# Point mutations in a minibinder against a bacterial mannose-6-phosphate isomerase domain protein

The target is a bacterial mannose-6-phosphate isomerase type II C-terminal domain-containing protein.

Target sequence: MLSMKRIDKPWGYELIFAETEHYIGKILFIVRGKRLSLQFHKKKDETIFLFKGKMLLEVSSKSEPEILESKVMKQGEAHRIVPGTIHRFHALENCEIFEVSTTESDDIIRLKDDYGRVV

Starting binder sequence: NEETEDEIFDRAILAGFRRLRRAYLEYKKTGKAPDFTESELDYFNFAIRNLIKQIKEGKKLVGYTEAELEFIKSDEFKKLIEFLKENLKKLQ

A model of the two together, with the target as the first chain:
Amino acid sequence: MLSMKRIDKPWGYELIFAETEHYIGKILFIVRGKRLSLQFHKKKDETIFLFKGKMLLEVSSKSEPEILESKVMKQGEAHRIVPGTIHRFHALENCEIFEVSTTESDDIIRLKDDYGRVV
Amino acid sequence: NEETEDEIFDRAILAGFRRLRRAYLEYKKTGKAPDFTESELDYFNFAIRNLIKQIKEGKKLVGYTEAELEFIKSDEFKKLIEFLKENLKKLQ
């Protein structure tokens, strides 16, 4: 039996339920009205699955990467975020998000953070 | 071939600069104020801040057109920065 590792965040918290040399699996809990930083990863390739709630996803366009598109993700929808894709998650309701990704750490670039973290 | 980490970072800066410059030039031509979203302004601010840093560090600006490089060397770049600052005030 594995204990999940909890990491508190200014927007909610994360539970890491899998972490190997090859992949990471975690659940993000985002409080209604909160949002993550506007960010991209230099190497991390991730896919998110909105298990519960409703979330505004802002994501850079593939064809015109300087354009940020907004879409409302509904329960049961998934979205892959490849390296270099600018994105932000904004919880319209309390959200529970499953995230699977490659294992890269310390590769995040934050363009804007609402919580005063280093940019 | 895959992009390096540095190439991904630089592309983000170029894309933000390019979009902001396009909007600035259109504003100069038409006089119509742009309606930027908060995220667009955050992106532009990130891009311009890092472009200025790259220039100060003497980094080669890869992927820019000759017109864009001329723009960066000219007084227009200072005006672009001021244009961005004025629009950022709208977030406060």
């Amino acid at each position: 039996m594995l204990s999940m590792k909890r990491i508190d965040k200014p927007w909610g918290y994360e539970l890491i339920f899998a972490e190997t040399e090859h992949y990471i699996g975690k659940i993000l809990f985002i409080v209604r009205g909160k949002r993550l930083s506007l960010q991209f990863h230099k190497k991390k390739d991730e896919t998110i699955f909105l298990f519960k709630g409703k979330m505004l996803l802002e994501v850079s366009s593939k064809s015109e990467p300087e354009i940020l598109e907004s879409k409302v993700m509904k329960q049961g929808e998934a979205h892959r975020i490849v390296p270099g894709t600018i994105h932000r998650f904004h919880a319209l309701e309390n959200c529970e998000i499953f995230e699977v990704s490659t294992t890269e750490s310390d590769d995040i670039i934050r363009l804007k953070d609402d919580y005063g973290r280093v940019v | 071939n895959e992009e390096t980490e540095d190439e991904i970072f630089d592309r983000a800066i170029l894309a933000g600069f390019r979009r902001l410059r396009r909007a600035y030039l259109e504003y100069k031509k038409t006089g119509k104020a742009p309606d930027f979203t908060e995220s667009e302004l955050d992106y532009f601010n990130f891009a311009i801040r890092n472009l200025i840093k790259q220039i100060k560090e003497g980094k080669k600006l890869v992927g820019y057109t000759e017109a864009e490089l001329e723009f960066i060397k000219s007084d227009e770049f200072k005006k672009l920065i001021e244009f961005l600052k004025e629009n950022l005030k709208k977030l406060q």

All structures and outcomes reported here are computed predictions, plausible but not verified by measurement.

## 1. F46V

F46V is of interest because it is predicted to impair binding severely. In the starting design, F46 on binder helix 2 rests against target F40, I109 and L111, whereas the valine mutant cannot be placed reliably on the target. Valine is probably too short to cover this hydrophobic patch, and F46 stays.

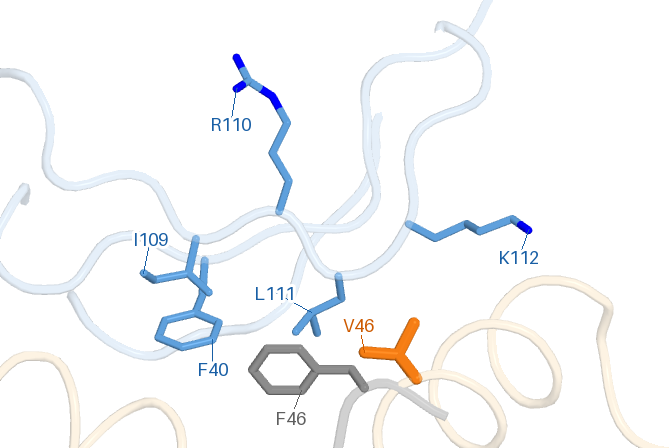
F46V near target F40, I109 and L111, with the old side chain in gray, the new one in orange and target residues in blue. Dashes in these pictures mark polar contacts in a single prediction; the text goes by what most predictions agree on, which may be fewer bonds.

## 2. E5W

With E5W in place, the binder is expected to hold the target far more loosely. E5, on binder helix 1, lies against target K42 and K43 and forms salt bridges with them. The mutant has no dependable bound arrangement, so a poor fit of the bulky indole beside these lysines is only an inference. E5 is retained.

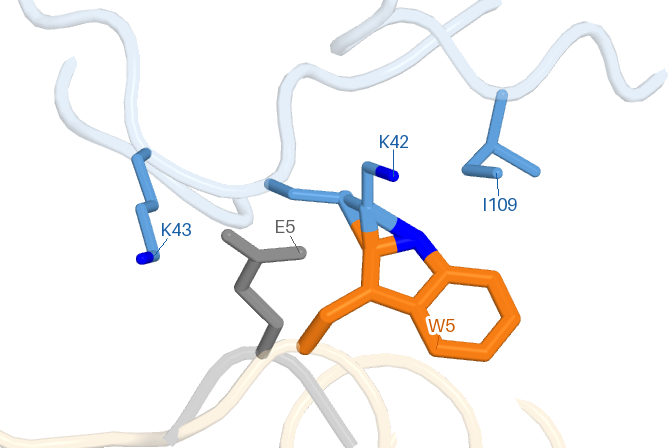
E5W beside target K42, K43 and I109.

## 3. A12V

Taken alone, A12V is predicted to bind far more tightly than the starting design. Alanine on binder helix 1 touches only target F40, while valine also reaches G84 and I86. Binder S39 gains contact with target L38 as well. The added methyl groups appear to fill hydrophobic space that alanine leaves open, and A12V is carried forward.

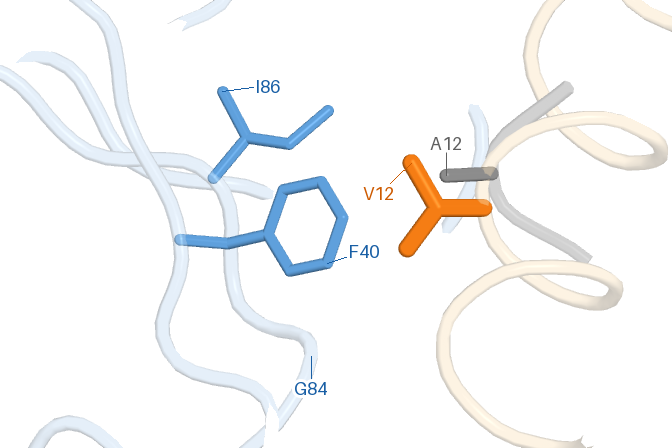
A12V with target F40, G84 and I86.

## 4. E5A

For E5A, the prediction is this: binding stays about the same. Alanine still touches target K42 and K43 but cannot form salt bridges, and binder I8 loses contact with target F40. The charge pairs seem to add little overall, perhaps because water competes for them. The mutation is not kept.

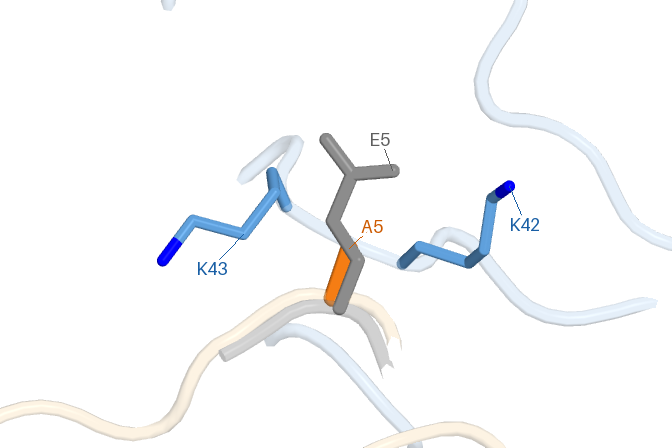
E5A next to target K42 and K43.

## 5. E5D

E5D merits attention because it weakens predicted binding. Aspartate stays against target K42 and K43, but its shorter side chain forms a salt bridge only with K43. Since alanine gives up the salt bridges altogether without evident cost, the contacts do not explain this decline. The binder keeps E5.

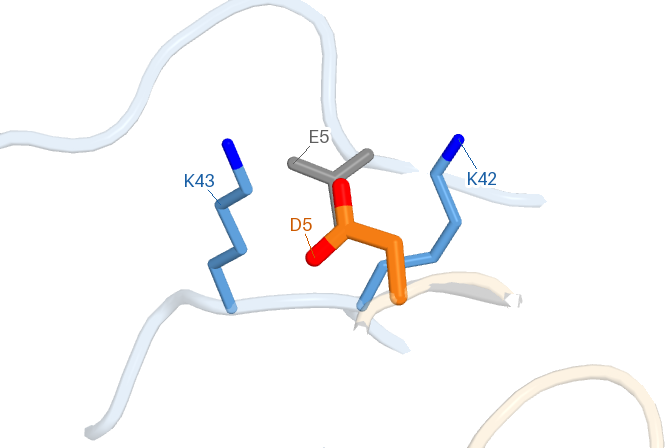
E5D alongside target K42 and K43.

## 6. R19G

Once R19G is introduced, the binder is predicted to bind more tightly. Arginine on binder helix 1 leans on target E66, which glycine hardly reaches. Meanwhile, binder R22 settles against E66 and binder Y43 gains a hydrogen bond to the target P65 backbone, although binder S39 loses its bond to target R88. Removing the long side chain may let its neighbours fit this target loop better. R19G joins A12V in the best design so far.

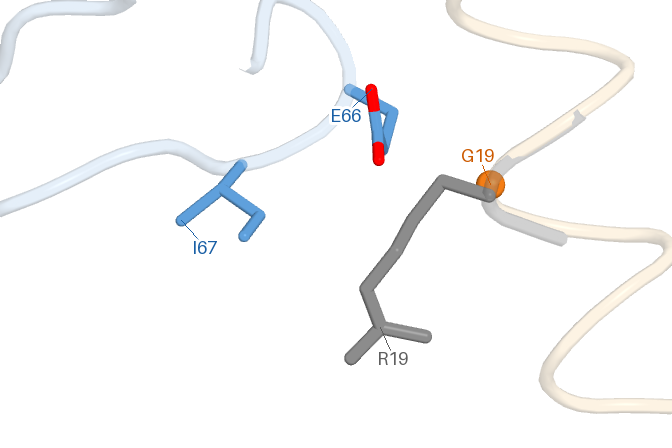
R19G near target E66 and I67.

## 7. R22Y

On its own, R22Y is expected to bind far less tightly than the best design so far. R22 on binder helix 1 lies against target E66 and forms a salt bridge with it, while the mutant's placement on the target is uncertain. A neutral aromatic ring cannot pair with the carboxylate as arginine does, which plausibly accounts for the loss. R22 stays.

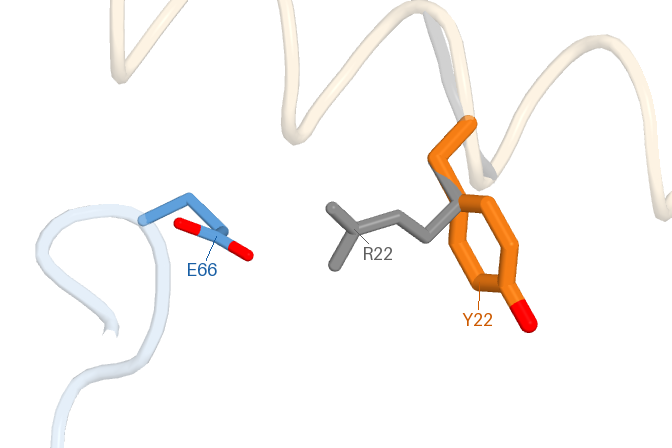
R22Y, overlaid on the earlier design's pose, beside target E66.

## 8. F44Y

The computed result for F44Y is that binding hardly changes. Phenylalanine on binder helix 2 only grazes target E66, and tyrosine adds a hydrogen bond to that residue's backbone. The new bond may merely repay the cost of taking its partners out of water. F44Y is not carried forward.

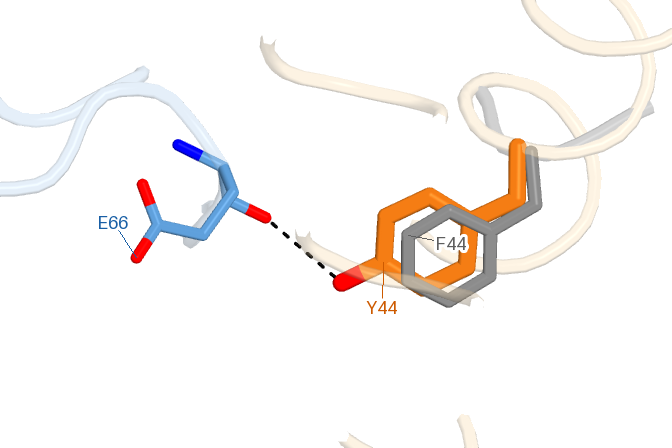
F44Y with target E66.

## 9. F9R and R49K

The combination of F9R and R49K is of interest because it is predicted to impair binding. F9 on binder helix 1 contacts target F40 and I109, and arginine retains only I109. Position 49 on helix 2 makes no lasting target contact with either side chain. Placing a charge on the hydrophobic patch is the likelier cause, but the mutations are not tested separately. Neither is kept.

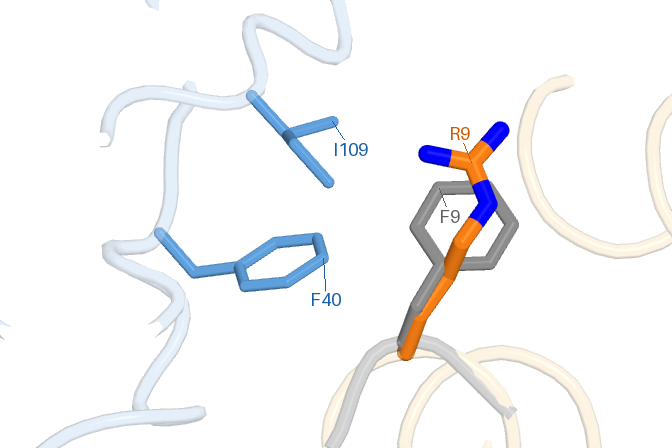
F9R near target F40 and I109.

## 10. D42N

With D42N in place, the binder is expected to bind much as before. On binder helix 2, asparagine keeps aspartate's contact with target K112 but loses the salt bridge to R88. Binder S39 regains its hydrogen bond to R88, and binder E38 comes close to the similarly charged target D114. These changes may roughly cancel, and D42 remains.

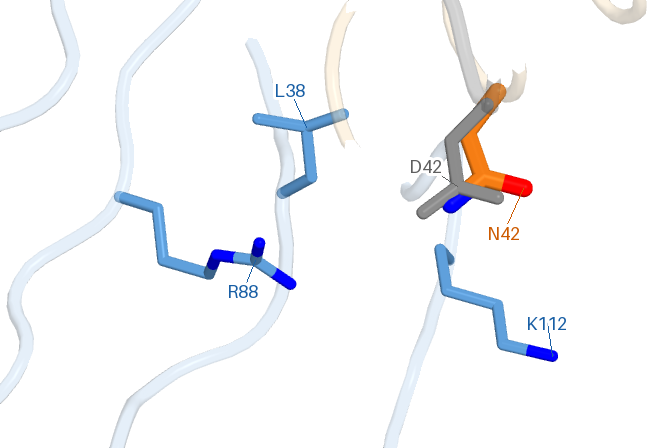
D42N among target L38, R88 and K112.

## 11. Y43F

Taken alone, Y43F is predicted to bind far less tightly than the best design so far. The ring on binder helix 2 still sits against target E66, L68, I86 and L111, but the hydrogen bond to the P65 backbone disappears. Target R88 also trades its salt bridge with binder D42 for a hydrogen bond with binder S39. The hydroxyl appears important, possibly for seating the ring, and Y43 is retained.

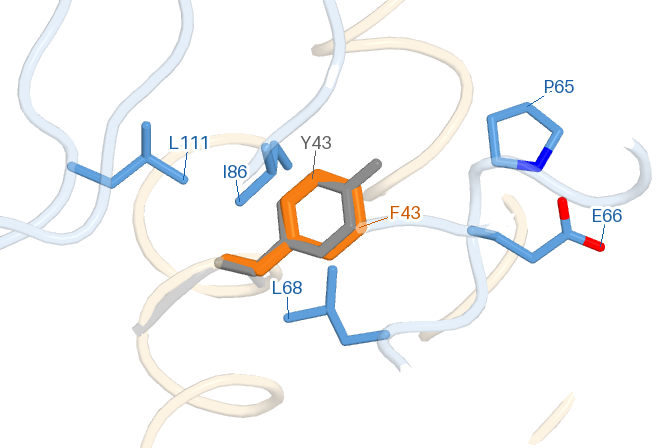
Y43F with target P65, E66, L68, I86 and L111.

## 12. E40D

For E40D, the prediction is this: binding is about the same. Both acidic side chains at this position on binder helix 2 only brush target L68, so shortening the residue probably changes little. Binder R22 loses its close packing with target E66, without evident cost. The best design so far is unchanged.

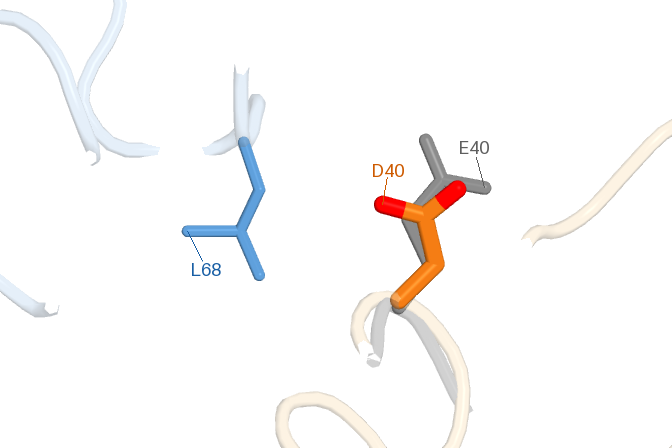
E40D next to target L68.

## 13. I8V and E40Q

The combination of I8V and E40Q merits attention because it improves predicted binding. On binder helix 1, V8 keeps contact with target K42 but gives up F40 and P83. On helix 2, Q40 forms hydrogen bonds to the backbone of target E66 and L68, which suits an amide because it can donate where a carboxylate cannot.

Binder R11 also gains a hydrogen bond to the target P83 backbone, as does binder S39 to target R88. The salt bridge from binder D42 to R88 and the bond from binder Y43 to target P65 are lost, so their loss alone is unlikely to explain the Y43F result. Both mutations are carried forward, and neither can be credited separately.

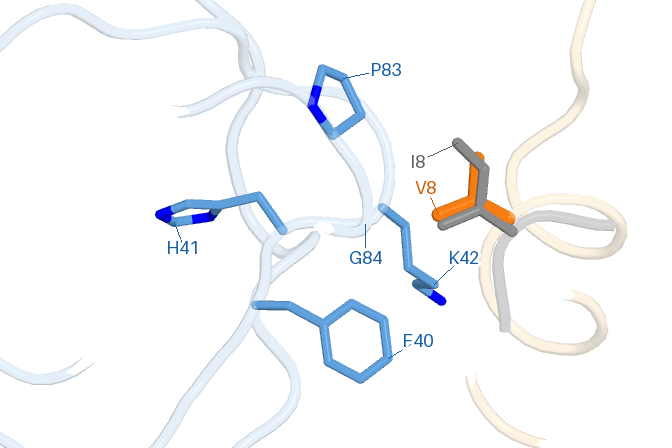
I8V near target F40, K42 and P83.

## 14. S39F

Once S39F is introduced, the binder is predicted to hold the target far more loosely. Serine on binder helix 2 touches target L38 and forms hydrogen bonds with E58 and R88. Phenylalanine spreads across target L38, E58, V59, L68 and I86 but cannot make those bonds. Binder Q40 also loses its backbone bonds, and binder A15 parts from target E66. The ring probably crowds a site suited to a small polar group, and S39 stays.

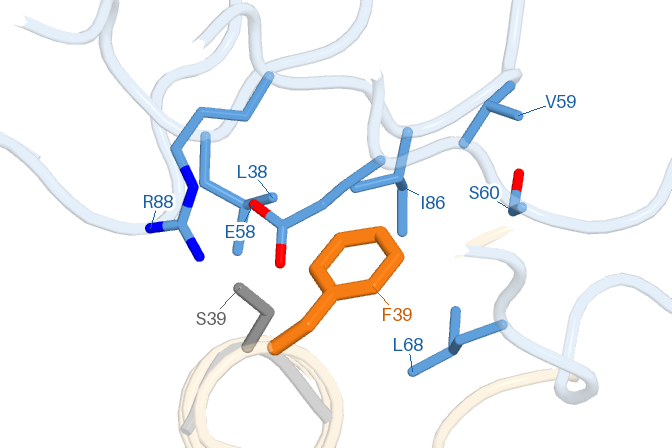
S39F among target L38, E58, V59, L68, I86 and R88.

## 15. A15R

On its own, A15R is expected to bind about as tightly as the best design so far. Alanine on binder helix 1 touches target P65 and E66, whereas arginine contacts only P65 and forms no salt bridge with E66. Binder R11 loses its bond to the target P83 backbone. The position seems to accept a long side chain without benefit, so A15 remains.

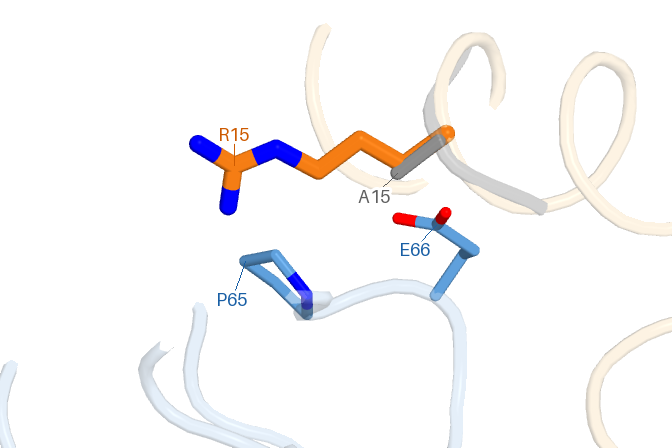
A15R beside target P65 and E66.

## 16. E38S

The computed result for E38S is that binding stays roughly level. Serine on binder helix 2 gives up the salt bridge to target R35 and finds no stable partner. Binder Y43 regains its bond to the target P65 backbone, while binder S39 leaves target L38 and binder D42 loses a salt bridge with target K112. The pairing with R35 appears dispensable, but E38S is not kept.

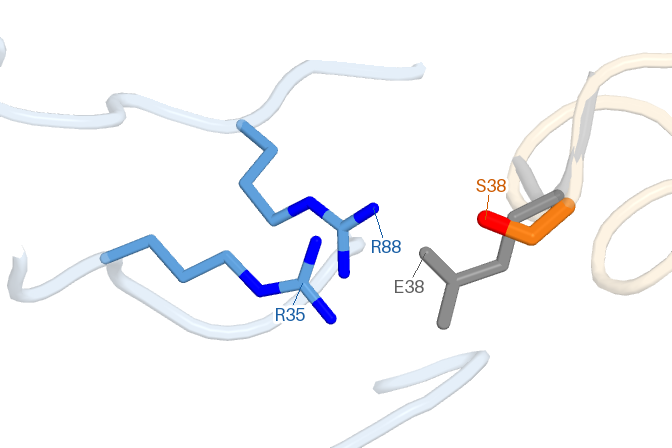
E38S near target R35 and R88.

## 17. A33S

A33S is of interest because it is predicted to leave binding essentially unchanged. The position lies in a binder loop, where neither alanine nor serine has any persistent contact with the target. A small change away from the interface would be expected to matter little, and A33 is retained.

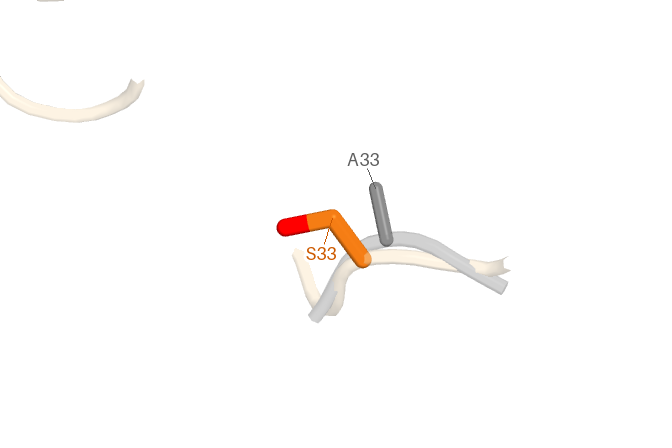
A33S, with no target residue close enough to be drawn.

## 18. E38D

With E38D in place, the binder is expected to bind about as before. Aspartate keeps the negative charge but apparently cannot reach target R35. The contacts of binder S39, D42 and Y43 shift just as they do with E38S, again suggesting that this salt bridge can be spared. The mutation is not carried forward.

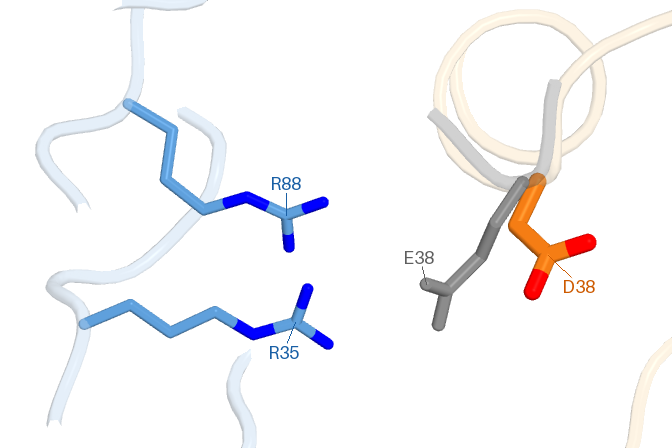
E38D alongside target R35 and R88.

## 19. E5F

Taken alone, E5F is predicted to bind far less tightly than the best design so far. Phenylalanine touches target K43 but loses glutamate's packing and salt bridge with K42, and binder R11 loses its bond to the target P83 backbone. Since alanine is tolerated here and tryptophan is not, aromatic bulk is a likelier cause than the missing charge. E5 stays.

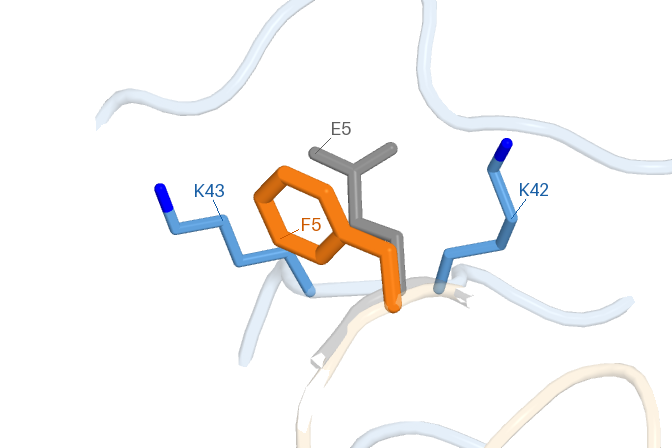
E5F with target K42 and K43.

## The final design and what the target favors

The best design overall is mutant 13, which carries I8V, A12V, R19G and E40Q. It is predicted to bind far better than the starting design, and its interface is modelled with confidence.

Final binder sequence: NEETEDEVFDRVILAGFRGLRRAYLEYKKTGKAPDFTESQLDYFNFAIRNLIKQIKEGKKLVGYTEAELEFIKSDEFKKLIEFLKENLKKLQ

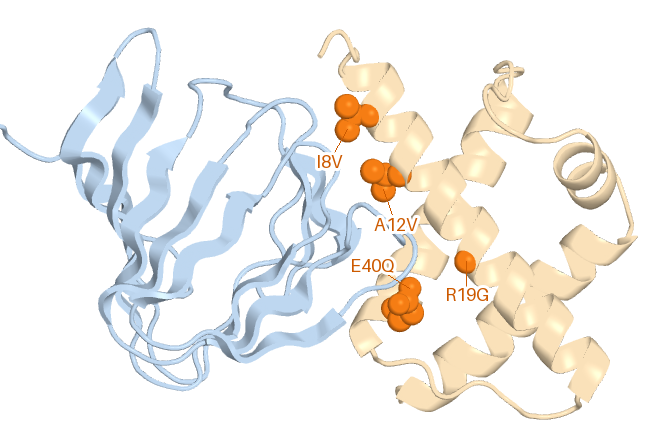
The final complex, with the target in pale blue, the binder in pale orange and the side chains that differ from the start as orange spheres.

The predictions favor hydrophobic coverage of target F40, I86, I109 and L111, supplied by binder F9, V12, Y43 and F46. Valine is strongly preferred to alanine at position 12, and phenylalanine to valine at position 46. Position 43 favors tyrosine over phenylalanine, although the contacts do not fully explain why. Arginine at position 9 looks unfavorable, on the evidence of a double mutant only.

Around this patch, the predictions favor well-fitted polar groups on the binder: a small serine at position 39 for target E58 and R88, and arginine at position 22 for target E66. Glycine is preferred to arginine at binder position 19. Glutamine at position 40, which bonds to the backbone of target E66 and L68, is favored in combination with valine at position 8.

The salt bridges made by binder E5, E38 and D42 can each be given up with little predicted cost, although aspartate at position 5 is disfavored. Extra contacts do not by themselves improve predicted binding, as F44Y and S39F show. The changes most clearly to avoid are shrinking F46, removing the hydroxyl of Y43, and placing aromatic rings at binder positions 5, 22 or 39.